# Designing a minibinder for a host attachment protein

The target is a host attachment protein from Alphaproteobacteria.

Target sequence: MKATGGTWALVSNGVRARILRALEGGDGEEPIELVSKAESTHLRDILSDRSGRSFASDHSGRRSAMEPGSDPIRRDMQDFASDTLEMLEGHHRARDFGRLAILAEPGMLGILRQQMPAGLRPAVVLERPVNLVGLPAAELRETVRRLVMSEPLE

Starting binder sequence: HSSGSKFFLLIRIKNPEKDFIILKLIRIAKEVGFEVFEPKRNRYLVRAPPDMEEKIRKYDDPEEKRMLEKFLKYIEEIKRELEEEERRRR

Modelled complex:
Amino acid sequence: MKATGGTWALVSNGVRARILRALEGGDGEEPIELVSKAESTHLRDILSDRSGRSFASDHSGRRSAMEPGSDPIRRDMQDFASDTLEMLEGHHRARDFGRLAILAEPGMLGILRQQMPAGLRPAVVLERPVNLVGLPAAELRETVRRLVMSEPLE
Amino acid sequence: HSSGSKFFLLIRIKNPEKDFIILKLIRIAKEVGFEVFEPKRNRYLVRAPPDMEEKIRKYDDPEEKRMLEKFLKYIEEIKRELEEEERRRR
Repeated sequence: MKATGGTWALVSNGVRARILRALEGGDGEEPIELVSKAESTHLRDILSDRSGRSFASDHSGRRSAMEPGSDPIRRDMQDFASDTLEMLEGHHRARDFGRLAILAEPGMLGILRQQMPAGLRPAVVLERPVNLVGLPAAELRETVRRLVMSEPLE
Repeated sequence: HSSGSKFFLLIRIKNPEKDFIILKLIRIAKEVGFEVFEPKRNRYLVRAPPDMEEKIRKYDDPEEKRMLEKFLKYIEEIKRELEEEERRRR
């Protein structure tokens, strides 16, 4: 096993991606967090509000965007997966990592597999259909290191 | 504690004509020092560096300054929500 290039992990559900960097390092580099919560409609409303309306309650407002005739939740998940993978492919081309583990809730993992760029696929050494997104940061890193680094990556 | 994380908010522009104010916000945010990446058209990854509140305070245009303040507050609120979710999952 070579440690050159380093191992990263993508821990994701359909709206959040937590990218753990340099799993071989004890302290680890800062994780990269991507969050798909800023629908342009919602942000536009916030910017228009001169009275400074309650930002704390805006979380519930995004639930009112349900649309008939299609599956906008799945489409949003597909877009997020695509954007996340493009970011990872850019890092891979820059040689920031050589190996990638993916630990994602099952529905998201399926979408990630369908949308995996050809340039990134050879780097993927592990896929697990598990949702670890909500774990606290220190616990998440330790759990992922145990799943990824204690077994041969093949 | 998430103070060391590189938190990026993904902004998807679904209607450029209706979202012109968002595009303006992203442009001035980049000028003042937000990290902004455009992985593809109508997609922006935006991060507020730690000293952003001070940089916004010094911004000249009052209307654009208010836009930047609202944007920073929005990002911080999302961070707080995620931290609360992590606490609930123990």

All structures and binding effects here are computed predictions, so experiments might show something different.

## The binder's first and third helices

How do I21Y and E81N together rate as changes to the binder? Most likely harmful, the prediction says. In the starting design, I21 in the binder's first helix rests against target R44 and L47, while E81 in its third helix forms a salt bridge with target K37.

With both changes, the binder cannot be placed reliably on the target. The bulkier ring or the lost charge could be responsible, but this step cannot separate them. The starting design remains the running best.

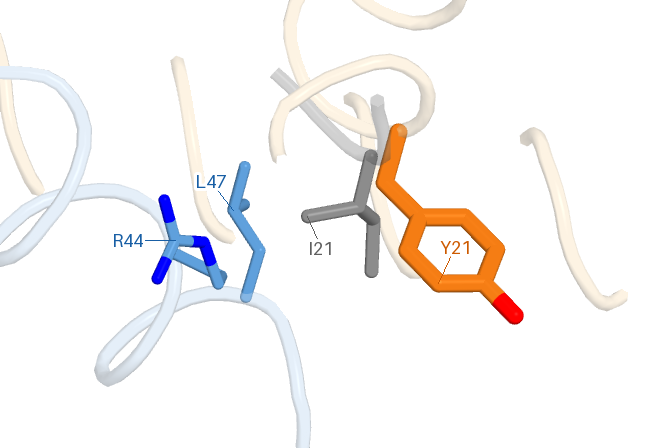
Binder change I21Y is shown with the old side chain in gray, the new one in orange, and target R44 and L47 in blue. The close-ups each come from a single predicted structure, whose polar contacts are dashed; the text counts only contacts that most of the models share.

Which way, if any, does binding move with K18G? In neither direction, as modelled. Binder K18, in the first helix, only grazes target R44, and glycine does the same. Binder R12 and D19 gain contacts with target S40, to no evident benefit. The lysine side chain seems to contribute little, and the change is not kept.

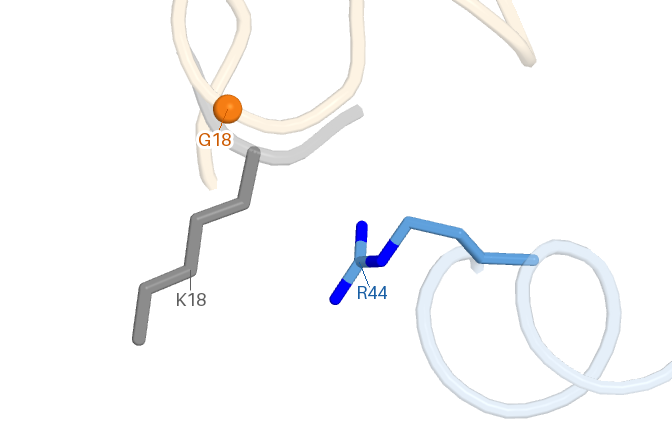
Binder change K18G is shown beside target R44.

Would I78W hurt how the binder sticks to the target? Yes, it is predicted to hurt badly. Binder I78, in the third helix, lies against target K37, whose long side chain offers a nonpolar surface. The tryptophan variant yields no dependable bound arrangement. Its double ring may be too large for the space, although there are no new contacts to confirm this. I78 stays.

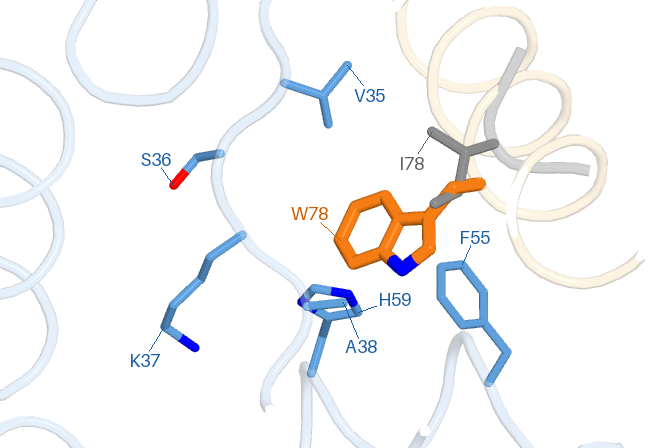
Binder change I78W is shown with target V35, S36, K37 and A38.

## The paired strands and their flanks

Does binding survive R12N intact? Yes, and it is predicted to improve greatly. Binder R12, in the first strand, makes a hydrogen bond to target S36 and a backbone hydrogen bond to target S40. Asparagine gives up both and merely brushes S40. Elsewhere, binder F8 and F37 gain contact with target M87 and binder P39 meets target D83, while binder L10 loses its contacts with target F80 and D83.

The asparagine's own contacts do not explain the gain. Perhaps a shorter, uncharged side chain lets the neighboring strands settle differently against the target. R12N is carried forward in the new running best.

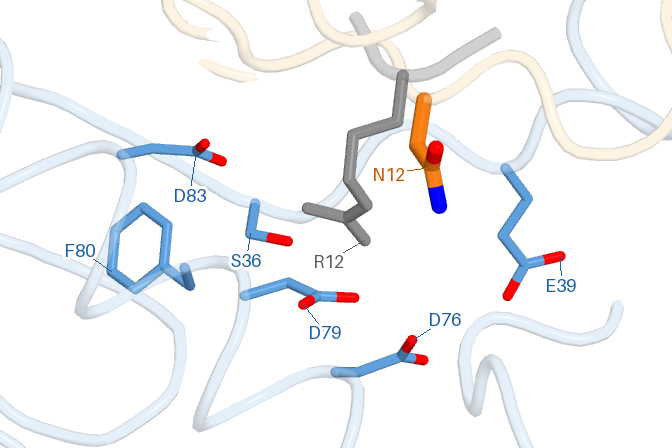
Binder change R12N is shown with target S36, E39, D76, D79, F80 and D83.

How does E86H rate as a change to the binder? Very harmful, according to the prediction. Binder E86, in the third helix, forms salt bridges with target R16 and R18 and touches target P136. Histidine manages only a hydrogen bond to R16, and more distant contacts also go, including binder I21 with target L47. These arginines appear to need a negative partner, which a mostly neutral histidine cannot supply. The glutamate stays.

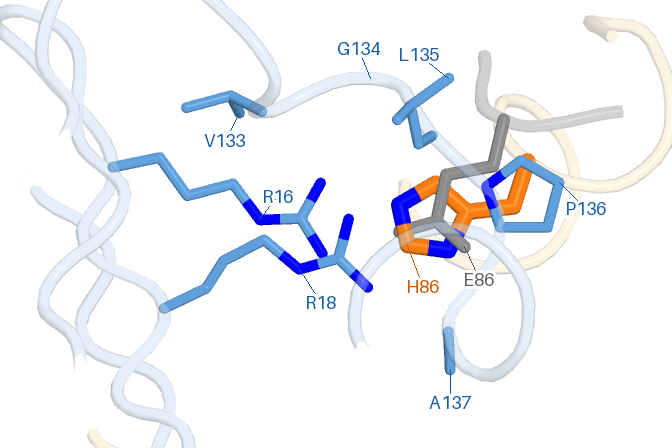
Binder change E86H is shown with target R16, R18, G134 and P136.

In which direction does F8Y shift binding? No shift is predicted. Binder F8 pairs its backbone with target E33 and V35, joining the binder's first strand to a target strand, while its ring lies against target I32, L34 and M87. Tyrosine preserves all of this, and its hydroxyl finds no new partner on the target. The running best keeps F8.

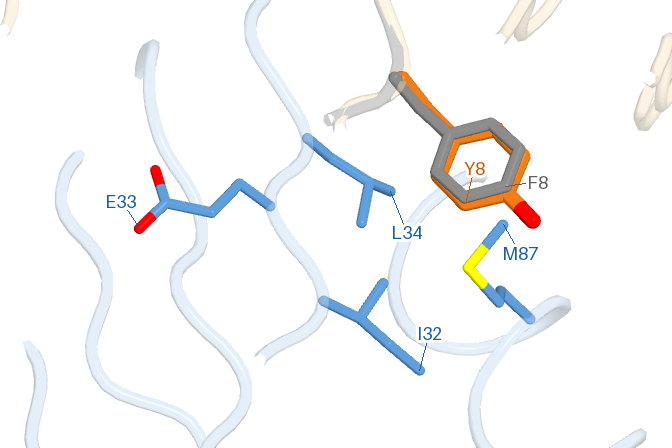
Binder change F8Y is shown with target I32, E33, L34 and M87.

Would K18Y with E81K weaken the binder's hold? Yes, the pair is predicted to hurt. Binder position 18 goes from a glancing contact with target R44 to a backbone hydrogen bond with it. Binder E81 only skims target K37 in the running best, and lysine there has no lasting target contact. Binder L82 also loses touch with target V35.

A positive charge near target K37 may be unfavorable. Both pairs that replace binder E81 fare worse, but neither isolates that position. Neither change is kept.

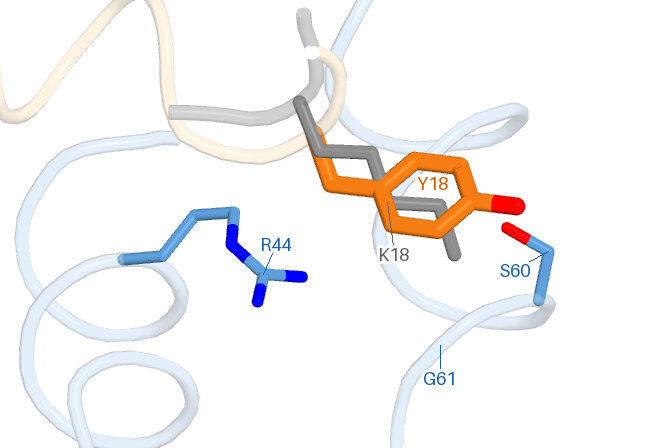
Binder change K18Y is shown with target R44, S60 and G61.

## The binder's sheet against the target helix

Does binding come through K40Y and L45F intact? Yes, and the computed binding improves. In a binder loop, K40 trades a hydrogen bond to target S82 for a tyrosine resting on target S82 and D83. In the third strand, binder L45 touches only target L34, whereas phenylalanine also reaches F80, D83 and M87 on the target helix.

The larger ring plausibly fills a mostly nonpolar space between the target's strand and helix. Because the changes arrive together, the credit belongs to the pair, and both join the running best.

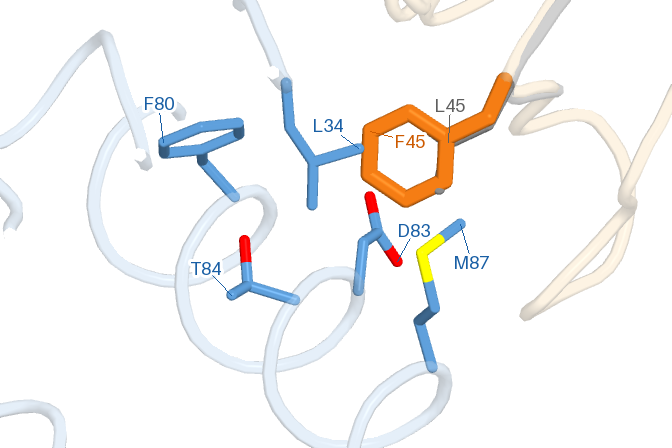
Binder change L45F is shown with target L34, F80, D83, T84 and M87.

How should L10Y be rated for binding? Most likely beneficial, as modelled. Binder L10, in the first strand, pairs its backbone with target V35 and, in the running best, touches target S36 and F80. Tyrosine keeps these contacts, leans on target D83, and forms hydrogen bonds to D83 and to the backbone of target D79.

This site seems to suit a ring with a polar tip, since the hydroxyl finds partners here that it lacks at binder position 8. Binder Y40 loses its close fit against target S82 and D83, yet the design comes out ahead. L10Y is carried forward.

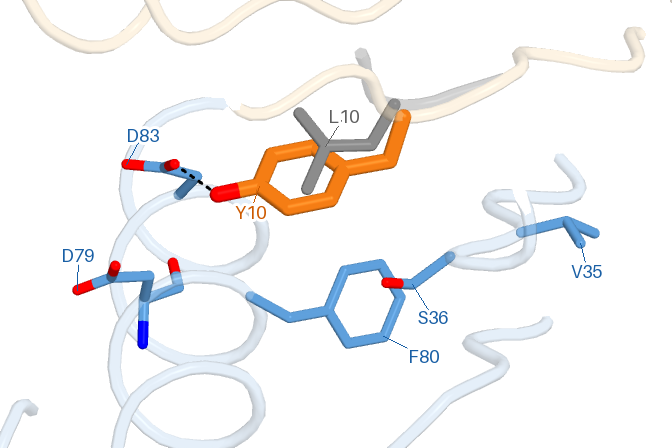
Binder change L10Y is shown with target V35, S36, D79, F80 and D83.

## Aromatic side chains across the interface

Which way, if any, does F71R move binding? Sharply downward, in the prediction. Binder F71, in the third helix, sits against target L43, while arginine makes no stable contact with the target. Farther away, binder K6 loses its backbone hydrogen bond with target P31 and its contact with target I32. A charged group is probably a poor match for the nonpolar surface around L43 and may disturb how the binder sits. F71 stays.

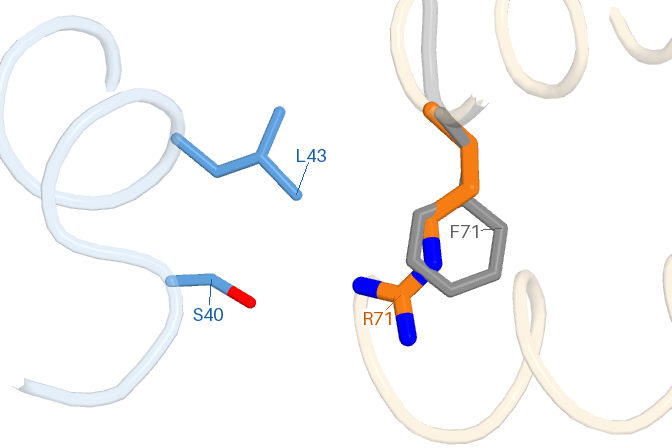
Binder change F71R is shown with target S40 and L43.

Would G4N with F8Y hurt binding? No, likely no real effect is the prediction. Binder position 4, in the loop before the first strand, makes only faint contact with target E30 and P31 as either glycine or asparagine. Binder Y8 again reproduces the backbone pairing and ring contacts of phenylalanine. A new salt bridge between binder K70 and target D49 brings no clear advantage, and both changes are set aside.

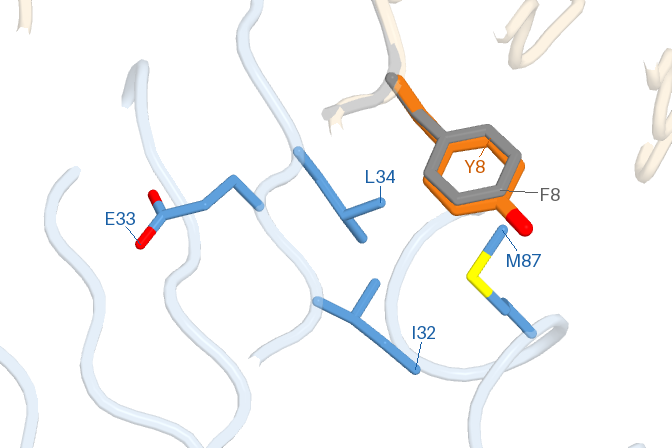
Binder change F8Y is shown near target I32, E33, L34 and M87.

Does binding survive F37H? Yes, it is expected to stay intact. Binder F37, in the second strand, lies against target E86 and M87, and histidine retains only M87. Binder F45 loses contact with target F80 and T84, while binder R66 and K70 gain salt bridges with target D49. The gains and losses may offset each other. The smaller, more polar ring is tolerated but not adopted.

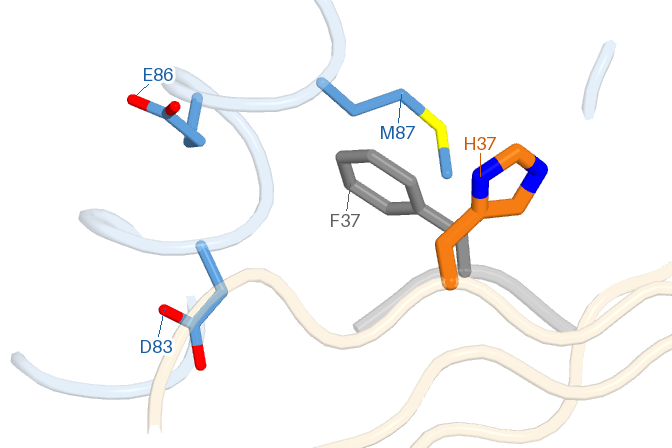
Binder change F37H is shown with target D83, E86 and M87.

How does Y40H rate as a change to the binder? Most likely neutral, by the prediction. In the running best, this loop tyrosine hardly reaches target D83, and histidine does no more. That suggests tyrosine is not essential here once binder Y10 is present, though it does not show which half of the K40Y and L45F pair mattered earlier. Y40 stays.

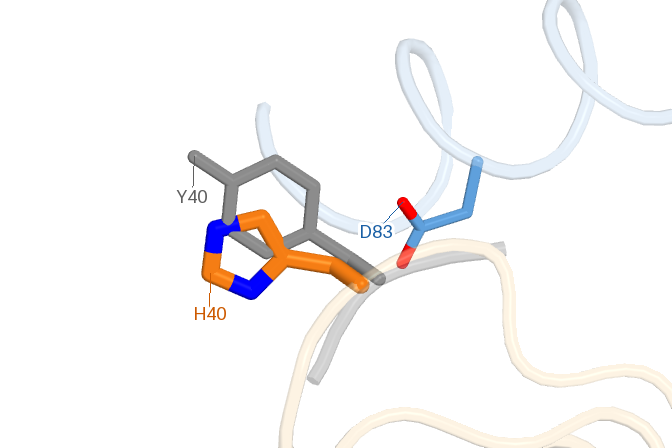
Binder change Y40H is shown beside target D83.

For Y74W, does binding go up or down? Neither, as computed. Binder Y74, in the third helix, contacts target A38, L43 and I46. Tryptophan keeps L43 and I46 and exchanges A38 for target H42, while binder M67 gains contact with target L47. Either ring appears to cover this patch adequately, so the running best is unchanged.

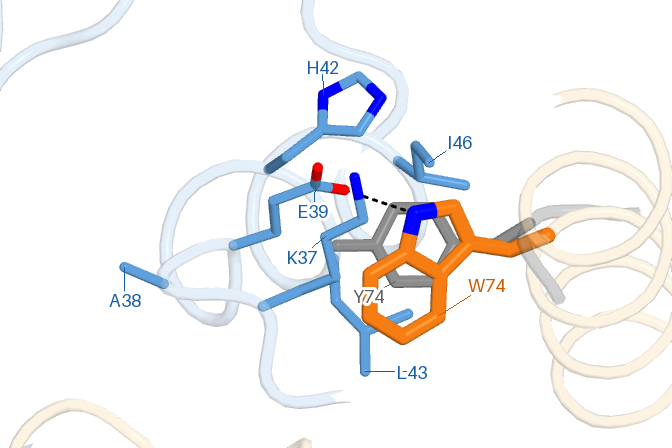
Binder change Y74W is shown with target A38, H42, L43 and I46.

## Lysines around the interface

Would K14R loosen the binder's grip? No, it is predicted to make little difference. Binder K14, in the loop after the first strand, forms a salt bridge with target D76. Arginine keeps it, adds another with target D79 and lies against target R75. Extra salt bridges often yield little where water competes for the charges, which may be the case here. K14 is retained.

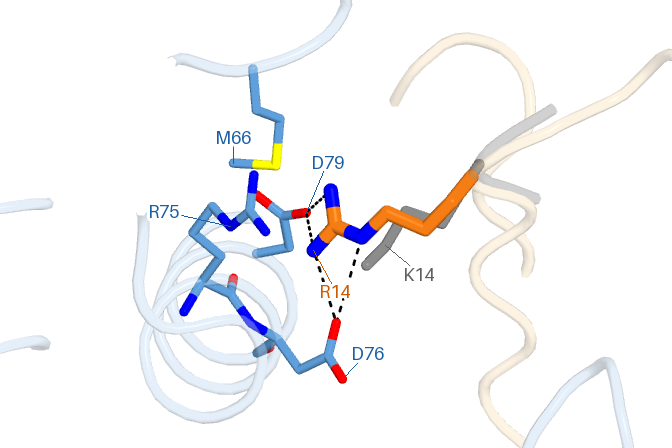
Binder change K14R is shown with target R75, D76 and D79.

Does binding remain intact with K70F? Yes, at about the same predicted level. Binder K70, in the third helix, touches target I46, and phenylalanine extends this to target L47 and R50. However, binder F71 loses target L43 and binder Y74 loses target I46. The new ring seems to redistribute contact among its neighbors without improving the overall fit. It is not carried forward.

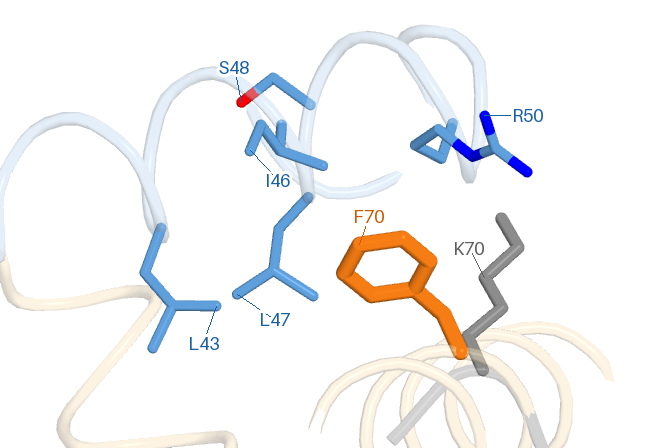
Binder change K70F is shown with target L43, I46, L47 and R50.

How do K6V and K70W rate together? Neutral for binding, the prediction suggests. In the binder's first strand, valine removes the positive charge of K6 from beside target R21, while keeping the backbone bonds to target P31 and E33 and the contact with target I32. Binder W70 reaches beyond target I46 to L43 and L47, but binder F71 again loses L43. Removing a likely repulsion and adding a large ring bring no net gain, and neither change is kept.

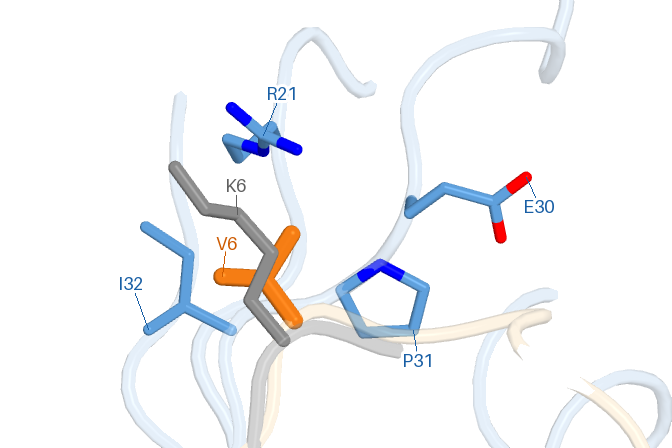
Binder change K6V is shown with target R21, E30, P31 and I32.

## The whole interface

The best design overall carries R12N, K40Y, L45F and L10Y. It is predicted to bind far better than the starting design, and its interface is modelled with confidence.

Final binder sequence: HSSGSKFFLYINIKNPEKDFIILKLIRIAKEVGFEVFEPYRNRYFVRAPPDMEEKIRKYDDPEEKRMLEKFLKYIEEIKRELEEEERRRR

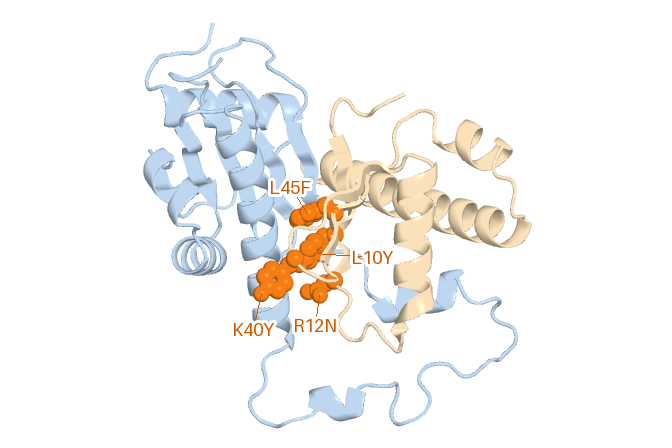
The final complex is shown with the target in pale blue, the binder in pale orange, and the side chains that differ from the start as orange spheres.

The predictions favor a binder whose first strand pairs with target P31, E33 and V35 through the backbone at positions 6, 8 and 10. Aromatic side chains build on that pairing. Binder position 8 accepts phenylalanine or tyrosine, Y10 combines contact with target F80 and hydrogen bonds to target D79 and D83, and binder F45, introduced with Y40, spans target L34, F80 and M87. At binder position 12, asparagine is strongly favored over arginine, and in the final design it forms a hydrogen bond to target D79.

Around the sheet, the predictions favor nonpolar cover for target L43, I46 and L47, supplied by binder I21, I22, L25, F71 and Y74. They also favor complementary charges, above all binder E86 against target R16 and R18. The final design retains binder K14 and R43 against the target's acidic helix, and binder D19 against target R44.

The changes to avoid are histidine at binder position 86, tryptophan at 78 and arginine at 71. Since F71 can lose its contact with target L43 at no net cost when position 70 is aromatic, the harm from arginine may come from its charge. Replacing binder E81 also calls for caution, though that evidence comes only from paired changes. Binder positions 14, 37, 40, 70 and 74 tolerate the single changes tried, and added contacts there do not by themselves improve predicted binding.